The binder covers a stretch of β-strands and adjoining loops on the PH domain of bovine Ras GTPase-activating protein 1, where a lysine-rich segment lies beside aromatic and aliphatic side chains.

Target: NIVKKGYLLKKGKGKRWKNLYFILEGSDAQLIYFESEKRATKPKGLIDLSVCSVYVVHDSLFGRPNCFQIVVQHFSEEHYIFYFAGETPEQAEDWMKGLQAFCN

Starting nanobody: QVQLQESGGGLVQAGGSLRLSCAASGFTVSELYMGWYRQAPGKEREFVAAIFVDGNTVYADSVKGRFTISRDNAKNTVYLQMNSLKPEDTAVYYCAAAEEDDDAWRYYWGQGTQVTVSS

Structure prediction before any mutation:
Amino acid sequence: NIVKKGYLLKKGKGKRWKNLYFILEGSDAQLIYFESEKRATKPKGLIDLSVCSVYVVHDSLFGRPNCFQIVVQHFSEEHYIFYFAGETPEQAEDWMKGLQAFCN
Amino acid sequence: QVQLQESGGGLVQAGGSLRLSCAASGFTVSELYMGWYRQAPGKEREFVAAIFVDGNTVYADSVKGRFTISRDNAKNTVYLQMNSLKPEDTAVYYCAAAEEDDDAWRYYWGQGTQVTVSS
Repeated sequence: NIVKKGYLLKKGKGKRWKNLYFILEGSDAQLIYFESEKRATKPKGLIDLSVCSVYVVHDSLFGRPNCFQIVVQHFSEEHYIFYFAGETPEQAEDWMKGLQAFCN
Repeated sequence: QVQLQESGGGLVQAGGSLRLSCAASGFTVSELYMGWYRQAPGKEREFVAAIFVDGNTVYADSVKGRFTISRDNAKNTVYLQMNSLKPEDTAVYYCAAAEEDDDAWRYYWGQGTQVTVSS
């Protein structure tokens, strides 16, 4: 079932922030993202939330507010971290709460 | 293989100073984001300071004006100069390196060095 959907900024390469379309799928605990809502049949990527944690990011790290991260735990000493930003504090908080329900 | 080894931790009285070092191997410290994080008992690991590839530095509000991150490319080492230390700075300090992938940052972590600030 779809728990949440909508656009959200995702950190891209360099200093870029991409406006991507996200679907939070509750049955499999997945965050699936697409180039746009119109291209929601061809996923751009997927994050498995069952092995992740969600945290606020300090404003000074990227020089913008409303940032949060999803930390995906891998084996050994390396981790992958996905960075996101809401256009408002409320958008970021709402996404974080939805994601945190599926994370440890 | 990327490896990071922290050193310079220890016990220090409040108001004192310490310099942490992070020796890197498997990459050149100027090529990646380099950062310091810390974790106090019972708390989440938190951001302290970072130096970006372009040389820009950023700091957590709680350490601004007291801590300075720097890098020495010749020694392939990143430093955290910590001045005016407070008991609240007590934590295990971790060095981190990160490379930017298409979708995510890939972080590599050191083992940590203990800093204890007594009153």

All structures and effects on binding here come from computation, not experiment. Numbering is sequential along each chain, not an antibody scheme. Each design modifies the reference, the best sequence so far.

## Design 1: A104V+Y107S

Problem: In CDR3, A104 rests on target F82, while Y107 contacts target H79, I81 and Y83. What does A104V+Y107S do?

Solution: The modelled interaction gets much weaker, with no reliable pose. The lost ring or the bulkier valine could be responsible.

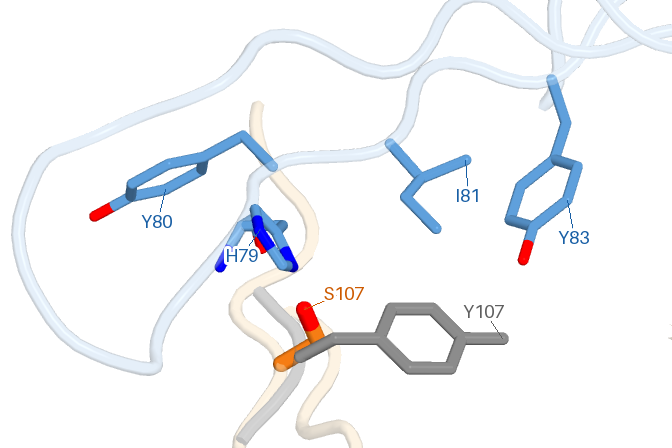
Y107S overlaid on the reference pose near target H79, I81 and Y83, with the old side chain gray, the new orange and target residues blue. These views use one predicted model apiece and draw its polar contacts as dashes; the text goes by what most predictions agree on, which may be fewer bonds.

## Design 2: D103W

Problem: D103 in CDR3 forms a salt bridge with target K10 and a hydrogen bond with target Y33. How does D103W fare?

Solution: The modelled interaction weakens. The binder's placement becomes uncertain, so contacts cannot explain why.

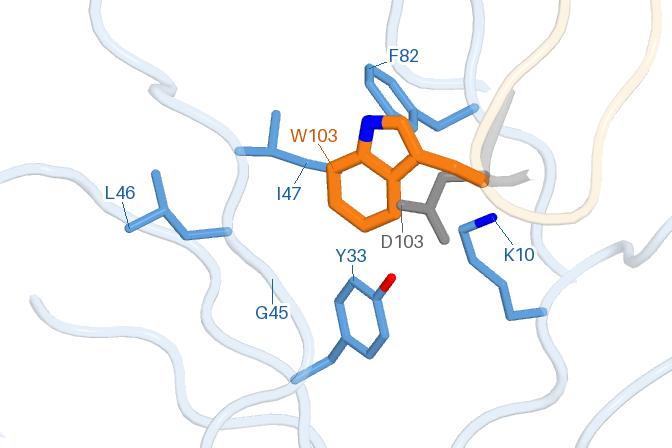
D103W near target K10, Y33 and F82.

## Design 3: D101S+D103W

Problem: Unlike D103, nearby D101 has no lasting target contact. What about D101S+D103W?

Solution: The modelled interaction gets much stronger, making this the reference. W103 meets target Y80, F82 and the L46 backbone, while S101 grazes target G12 and K13. Only D101S separates this from design 2, so serine makes the difference, perhaps by fitting the loop better.

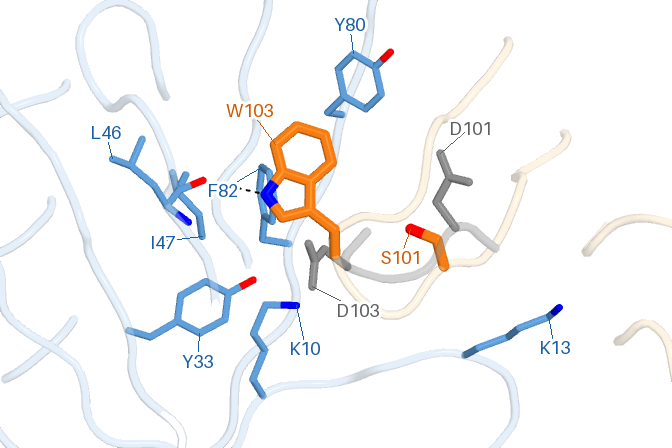
D101S+D103W near target K13, L46, Y80 and F82.

## Design 4: N56D+V58T

Problem: In CDR2, N56 has no steady partner and V58 brushes target S60 and L61. What follows from N56D+V58T?

Solution: A stronger modelled interaction, and both swaps stay. D56 gains a salt bridge with target K15, while T58 still touches lightly. The charge pair is a plausible cause, though neither swap is tested alone.

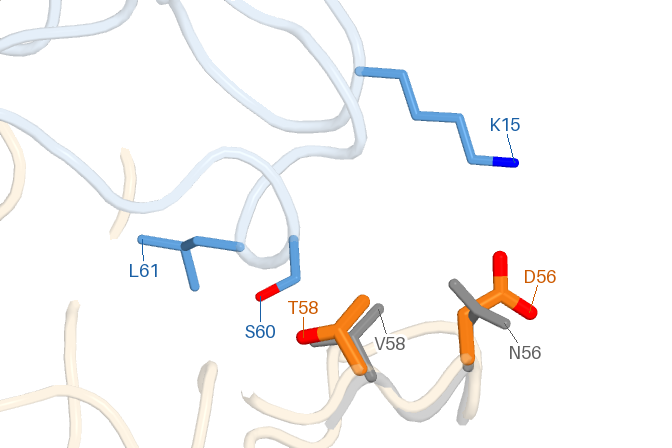
N56D+V58T near target K15, S60 and L61.

## Design 5: S101N

Problem: S101 only skims target G12 and K13. Does S101N matter?

Solution: The modelled interaction becomes far weaker. N101 touches the same residues, but binder W105 loses contact with target K11 and G12, and binder W109 with target H79. Since serine outperforms both aspartate and asparagine, small size probably matters more than charge.

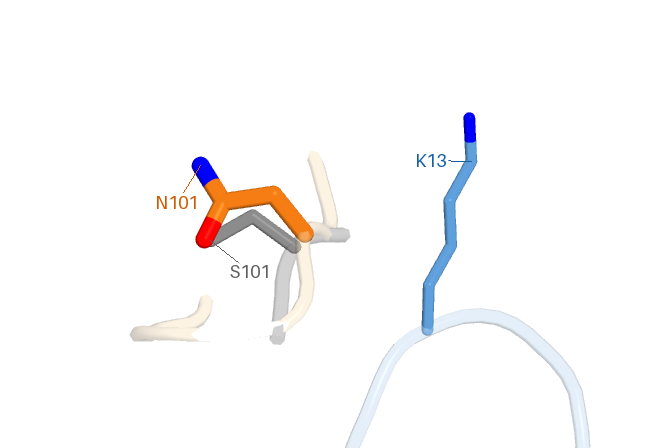
S101N beside target K13.

## Design 6: F52V+Y59P

Problem: In CDR2, F52 leans on target F62, and the Y59 backbone hydrogen-bonds to target S60. What does F52V+Y59P do?

Solution: It greatly weakens the modelled interaction, leaving no dependable pose. Valine offers less surface and proline constrains the backbone, so either could be at fault.

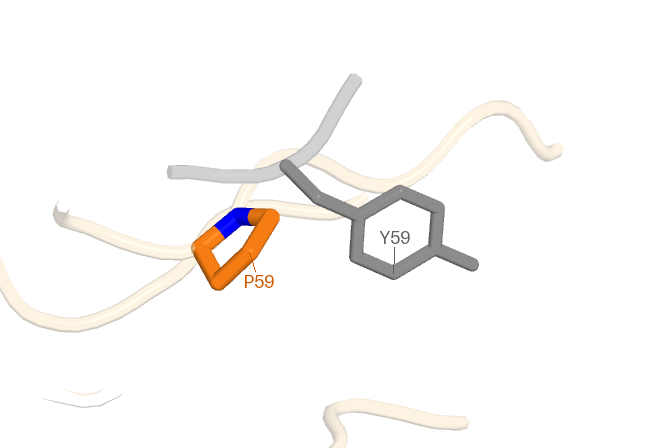
Y59P, with no target residue near enough to draw.

## Design 7: W105V+Y108R

Problem: In CDR3, W105 lies against target K11, F62 and Y83 and bonds to the G12 and I81 backbones. Y108 has no stable contact. How does W105V+Y108R compare?

Solution: The modelled interaction is much weaker, and the pose is unresolved. Losing the broad indole ring is a likely cause, though the arginine may contribute.

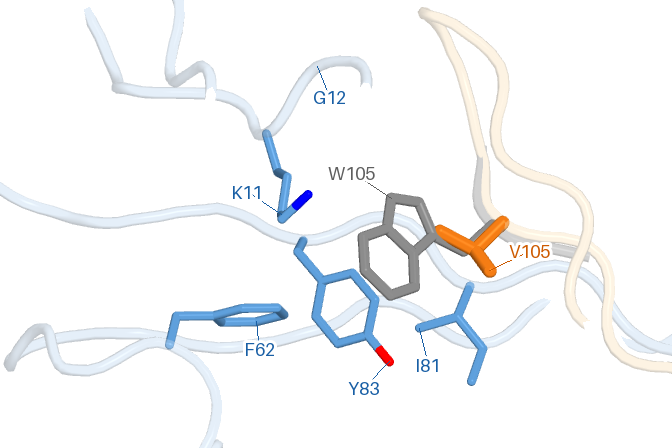
W105V near target K11, F62 and Y83.

## Design 8: W103E+W105D

Problem: W103 touches target K10, Y80 and F82, and W105 spans target K11, F62 and Y83. What happens with W103E+W105D?

Solution: The modelled interaction weakens sharply, although E103 and D105 form salt bridges with target K10 and K11, respectively. Their packing against target Y80, F82 and F62 is gone, and the charge pairs apparently cannot compensate.

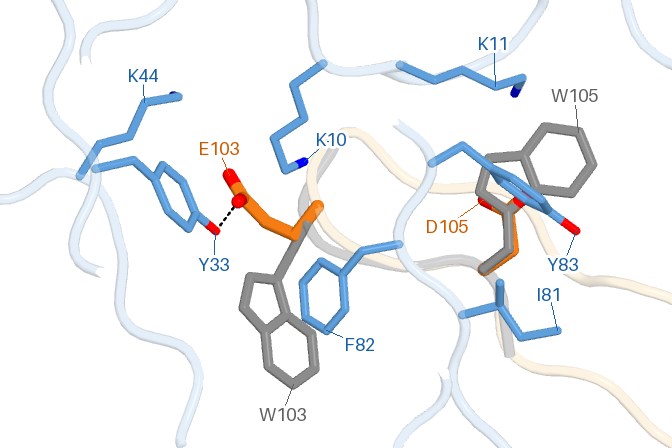
W103E+W105D near target K10, K11, F82 and Y83.

## Design 9: R106Q

Problem: R106 in CDR3 forms a salt bridge with target E78 and rests on target Y80. What does R106Q change?

Solution: The modelled interaction stays about the same, and the reference keeps arginine. Glutamine hydrogen-bonds to target E78 and still covers Y80, suggesting the charge is dispensable.

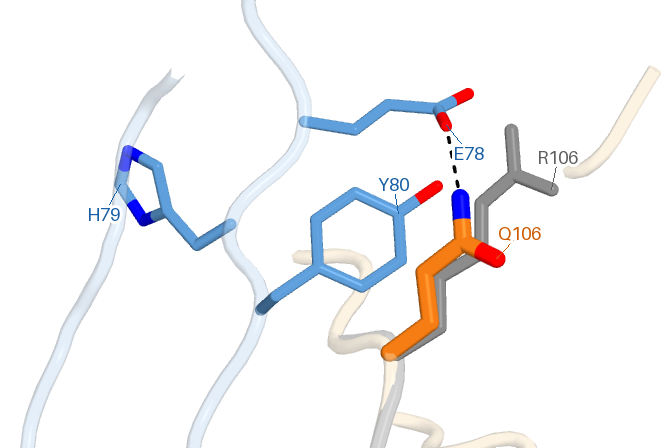
R106Q near target E78 and Y80.

## Design 10: Y107F

Problem: Y107 sits against target I81 and Y83, hydrogen-bonding to the latter. How does Y107F, which removes the hydroxyl, fare?

Solution: The modelled interaction strengthens, and F107 joins the reference. Ring packing and the backbone bond to target H79 persist. The hydroxyl may cost more to strip of water than its bond repays.

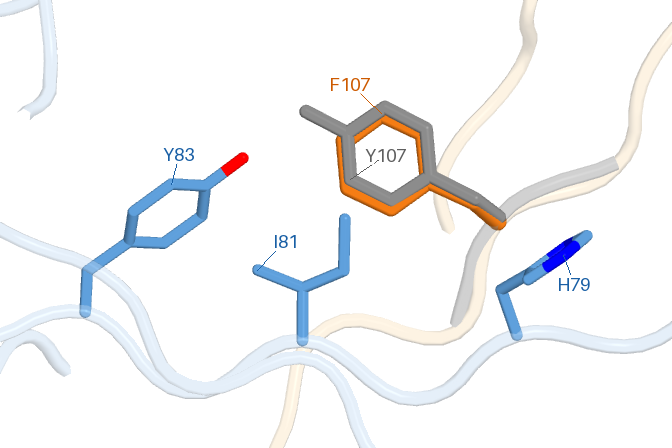
Y107F near target H79, I81 and Y83.

## Design 11: W105Y

Problem: W105 reaches target K11, G12, F62, I81 and Y83. What does a different aromatic, W105Y, do?

Solution: The modelled interaction gets weaker. Tyrosine hydrogen-bonds to target K11 but misses F62 and G12, and binder F107 slips off target Y83. The indole's breadth and NH group seem to fit better.

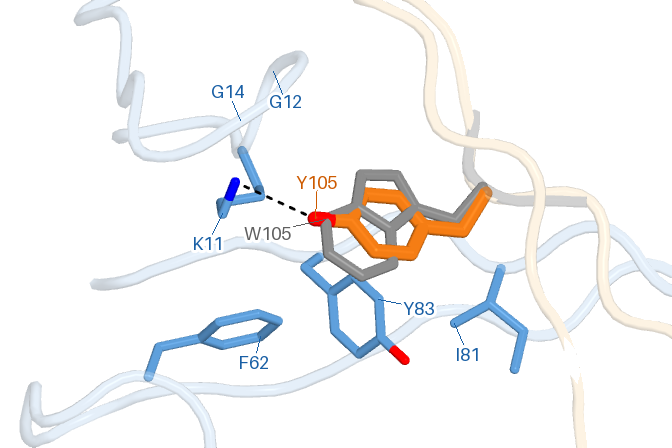
W105Y near target K11, G12, F62 and Y83.

## Design 12: F52I+A104W

Problem: F52 contacts target F62, while A104 sits against target Y80 and F82. What comes of F52I+A104W?

Solution: A far weaker modelled interaction, without a trustworthy pose. Tryptophan may crowd the target strand, but its effect cannot be separated from losing the F52 ring.

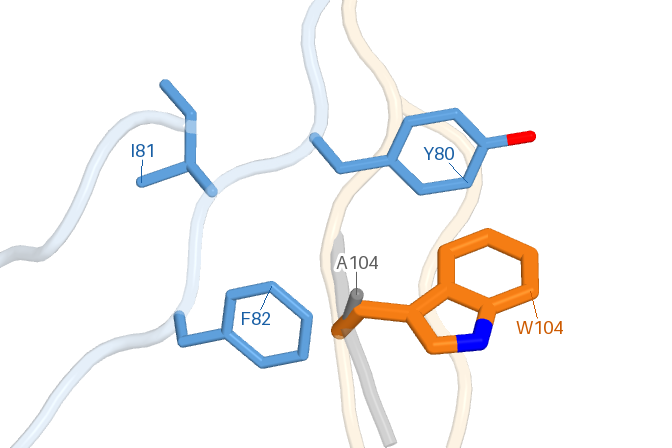
A104W near target Y80, I81 and F82.

## Design 13: E100N+F107T

Problem: E100 in CDR3 touches target K13 and bonds to the G14 backbone. F107 covers target I81 and Y83. How does E100N+F107T compare?

Solution: The modelled interaction is much weaker, and no clear placement emerges. Both side chains get shorter and may fall short of their partners.

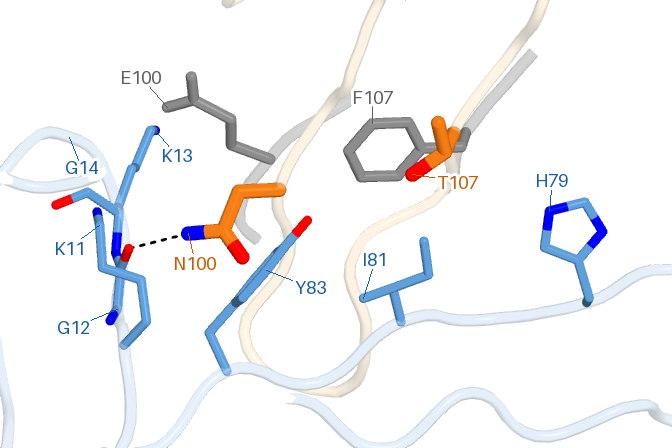
E100N+F107T near target K13, G14, I81 and Y83.

## Design 14: F107M

Problem: F107 presents a flat ring to target I81 and Y83. What happens with the flexible side chain of F107M?

Solution: The modelled interaction weakens. Methionine keeps target I81 and the backbone bond to H79 but loses Y83, and contacts loosen elsewhere. Shape appears to matter alongside hydrophobicity.

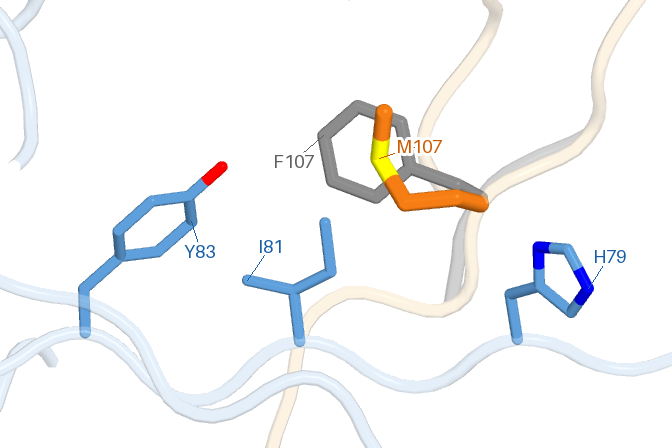
F107M near target H79, I81 and Y83.

## Design 15: W103D

Problem: W103 lies on target Y80 and F82 and bonds to the L46 backbone. What does restoring aspartate with W103D do?

Solution: The modelled interaction gets stronger, and the swap is kept. D103 regains the hydrogen bond to target Y33, and binder S101 pairs backbones with target K13. Together with design 2, this suggests tryptophan is a passenger in design 3, and points to W105D as the main trouble in design 8.

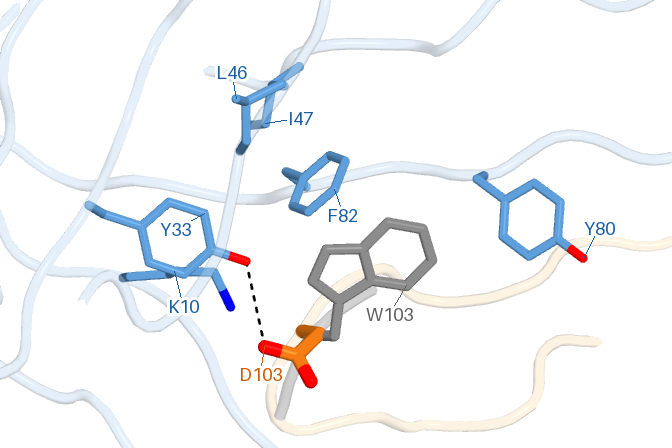
W103D near target K10, Y33, Y80 and F82.

## Design 16: D102Q

Problem: D102 in CDR3 forms a salt bridge with target R16 and hydrogen bonds with target K10 and K13. How does D102Q fare?

Solution: The modelled interaction becomes much weaker. Glutamine trades that network for a hydrogen bond to target K18, and binder S101 loses its backbone pairing. A short acid probably anchors this turn.

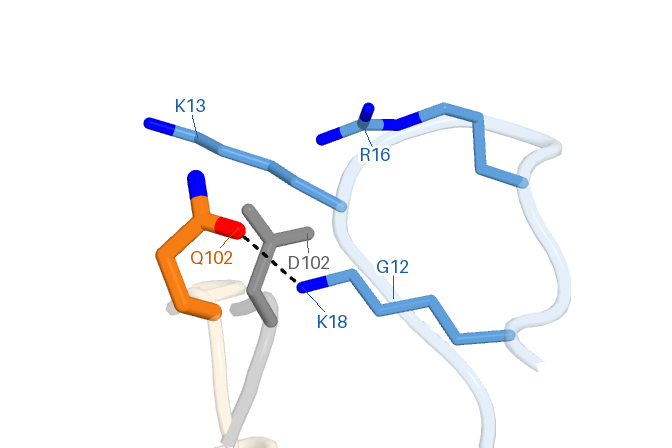
D102Q near target K13, R16 and K18.

## What this target wants

The best design is design 15, carrying N56D+V58T+D101S+Y107F. Its modelled interaction is much stronger than the starting nanobody's, with a confidently predicted interface.

Final nanobody: QVQLQESGGGLVQAGGSLRLSCAASGFTVSELYMGWYRQAPGKEREFVAAIFVDGDTTYADSVKGRFTISRDNAKNTVYLQMNSLKPEDTAVYYCAAAEESDDAWRFYWGQGTQVTVSS

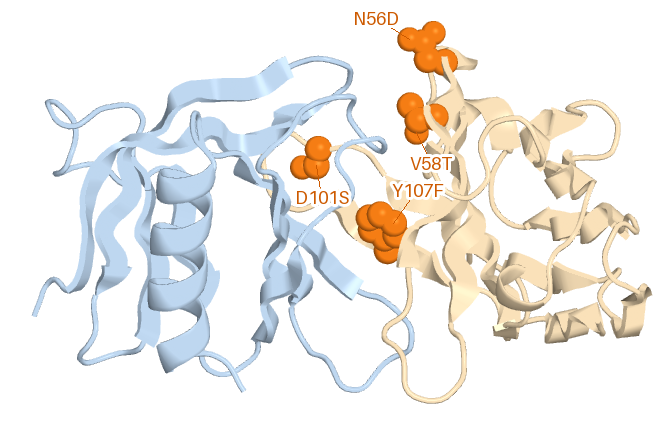
The final complex, with the target pale blue, the binder pale orange and side chains that differ from the start as orange spheres.

The predictions favor a CDR3 that pairs its backbone with target H79 and I81 and lays rings over the neighboring surface: tryptophan at binder position 105 and phenylalanine at 107. Toward the target's basic segment, they favor a small serine at 101 and aspartates at 102 and 103. Position 106 accepts arginine or glutamine.

Evidence elsewhere comes from paired swaps and is less certain. It supports keeping binder E100, a small A104, and a CDR2 with F52, T58 and Y59 along the target's S60–F62 loop and D56 facing target K15.

The predictions disfavor smaller or non-aromatic side chains at 105 and 107, asparagine or aspartate at 101, and glutamine at 102. An extra salt bridge or hydrogen bond is no guarantee of a stronger modelled interaction, especially when it costs a well-fitting ring.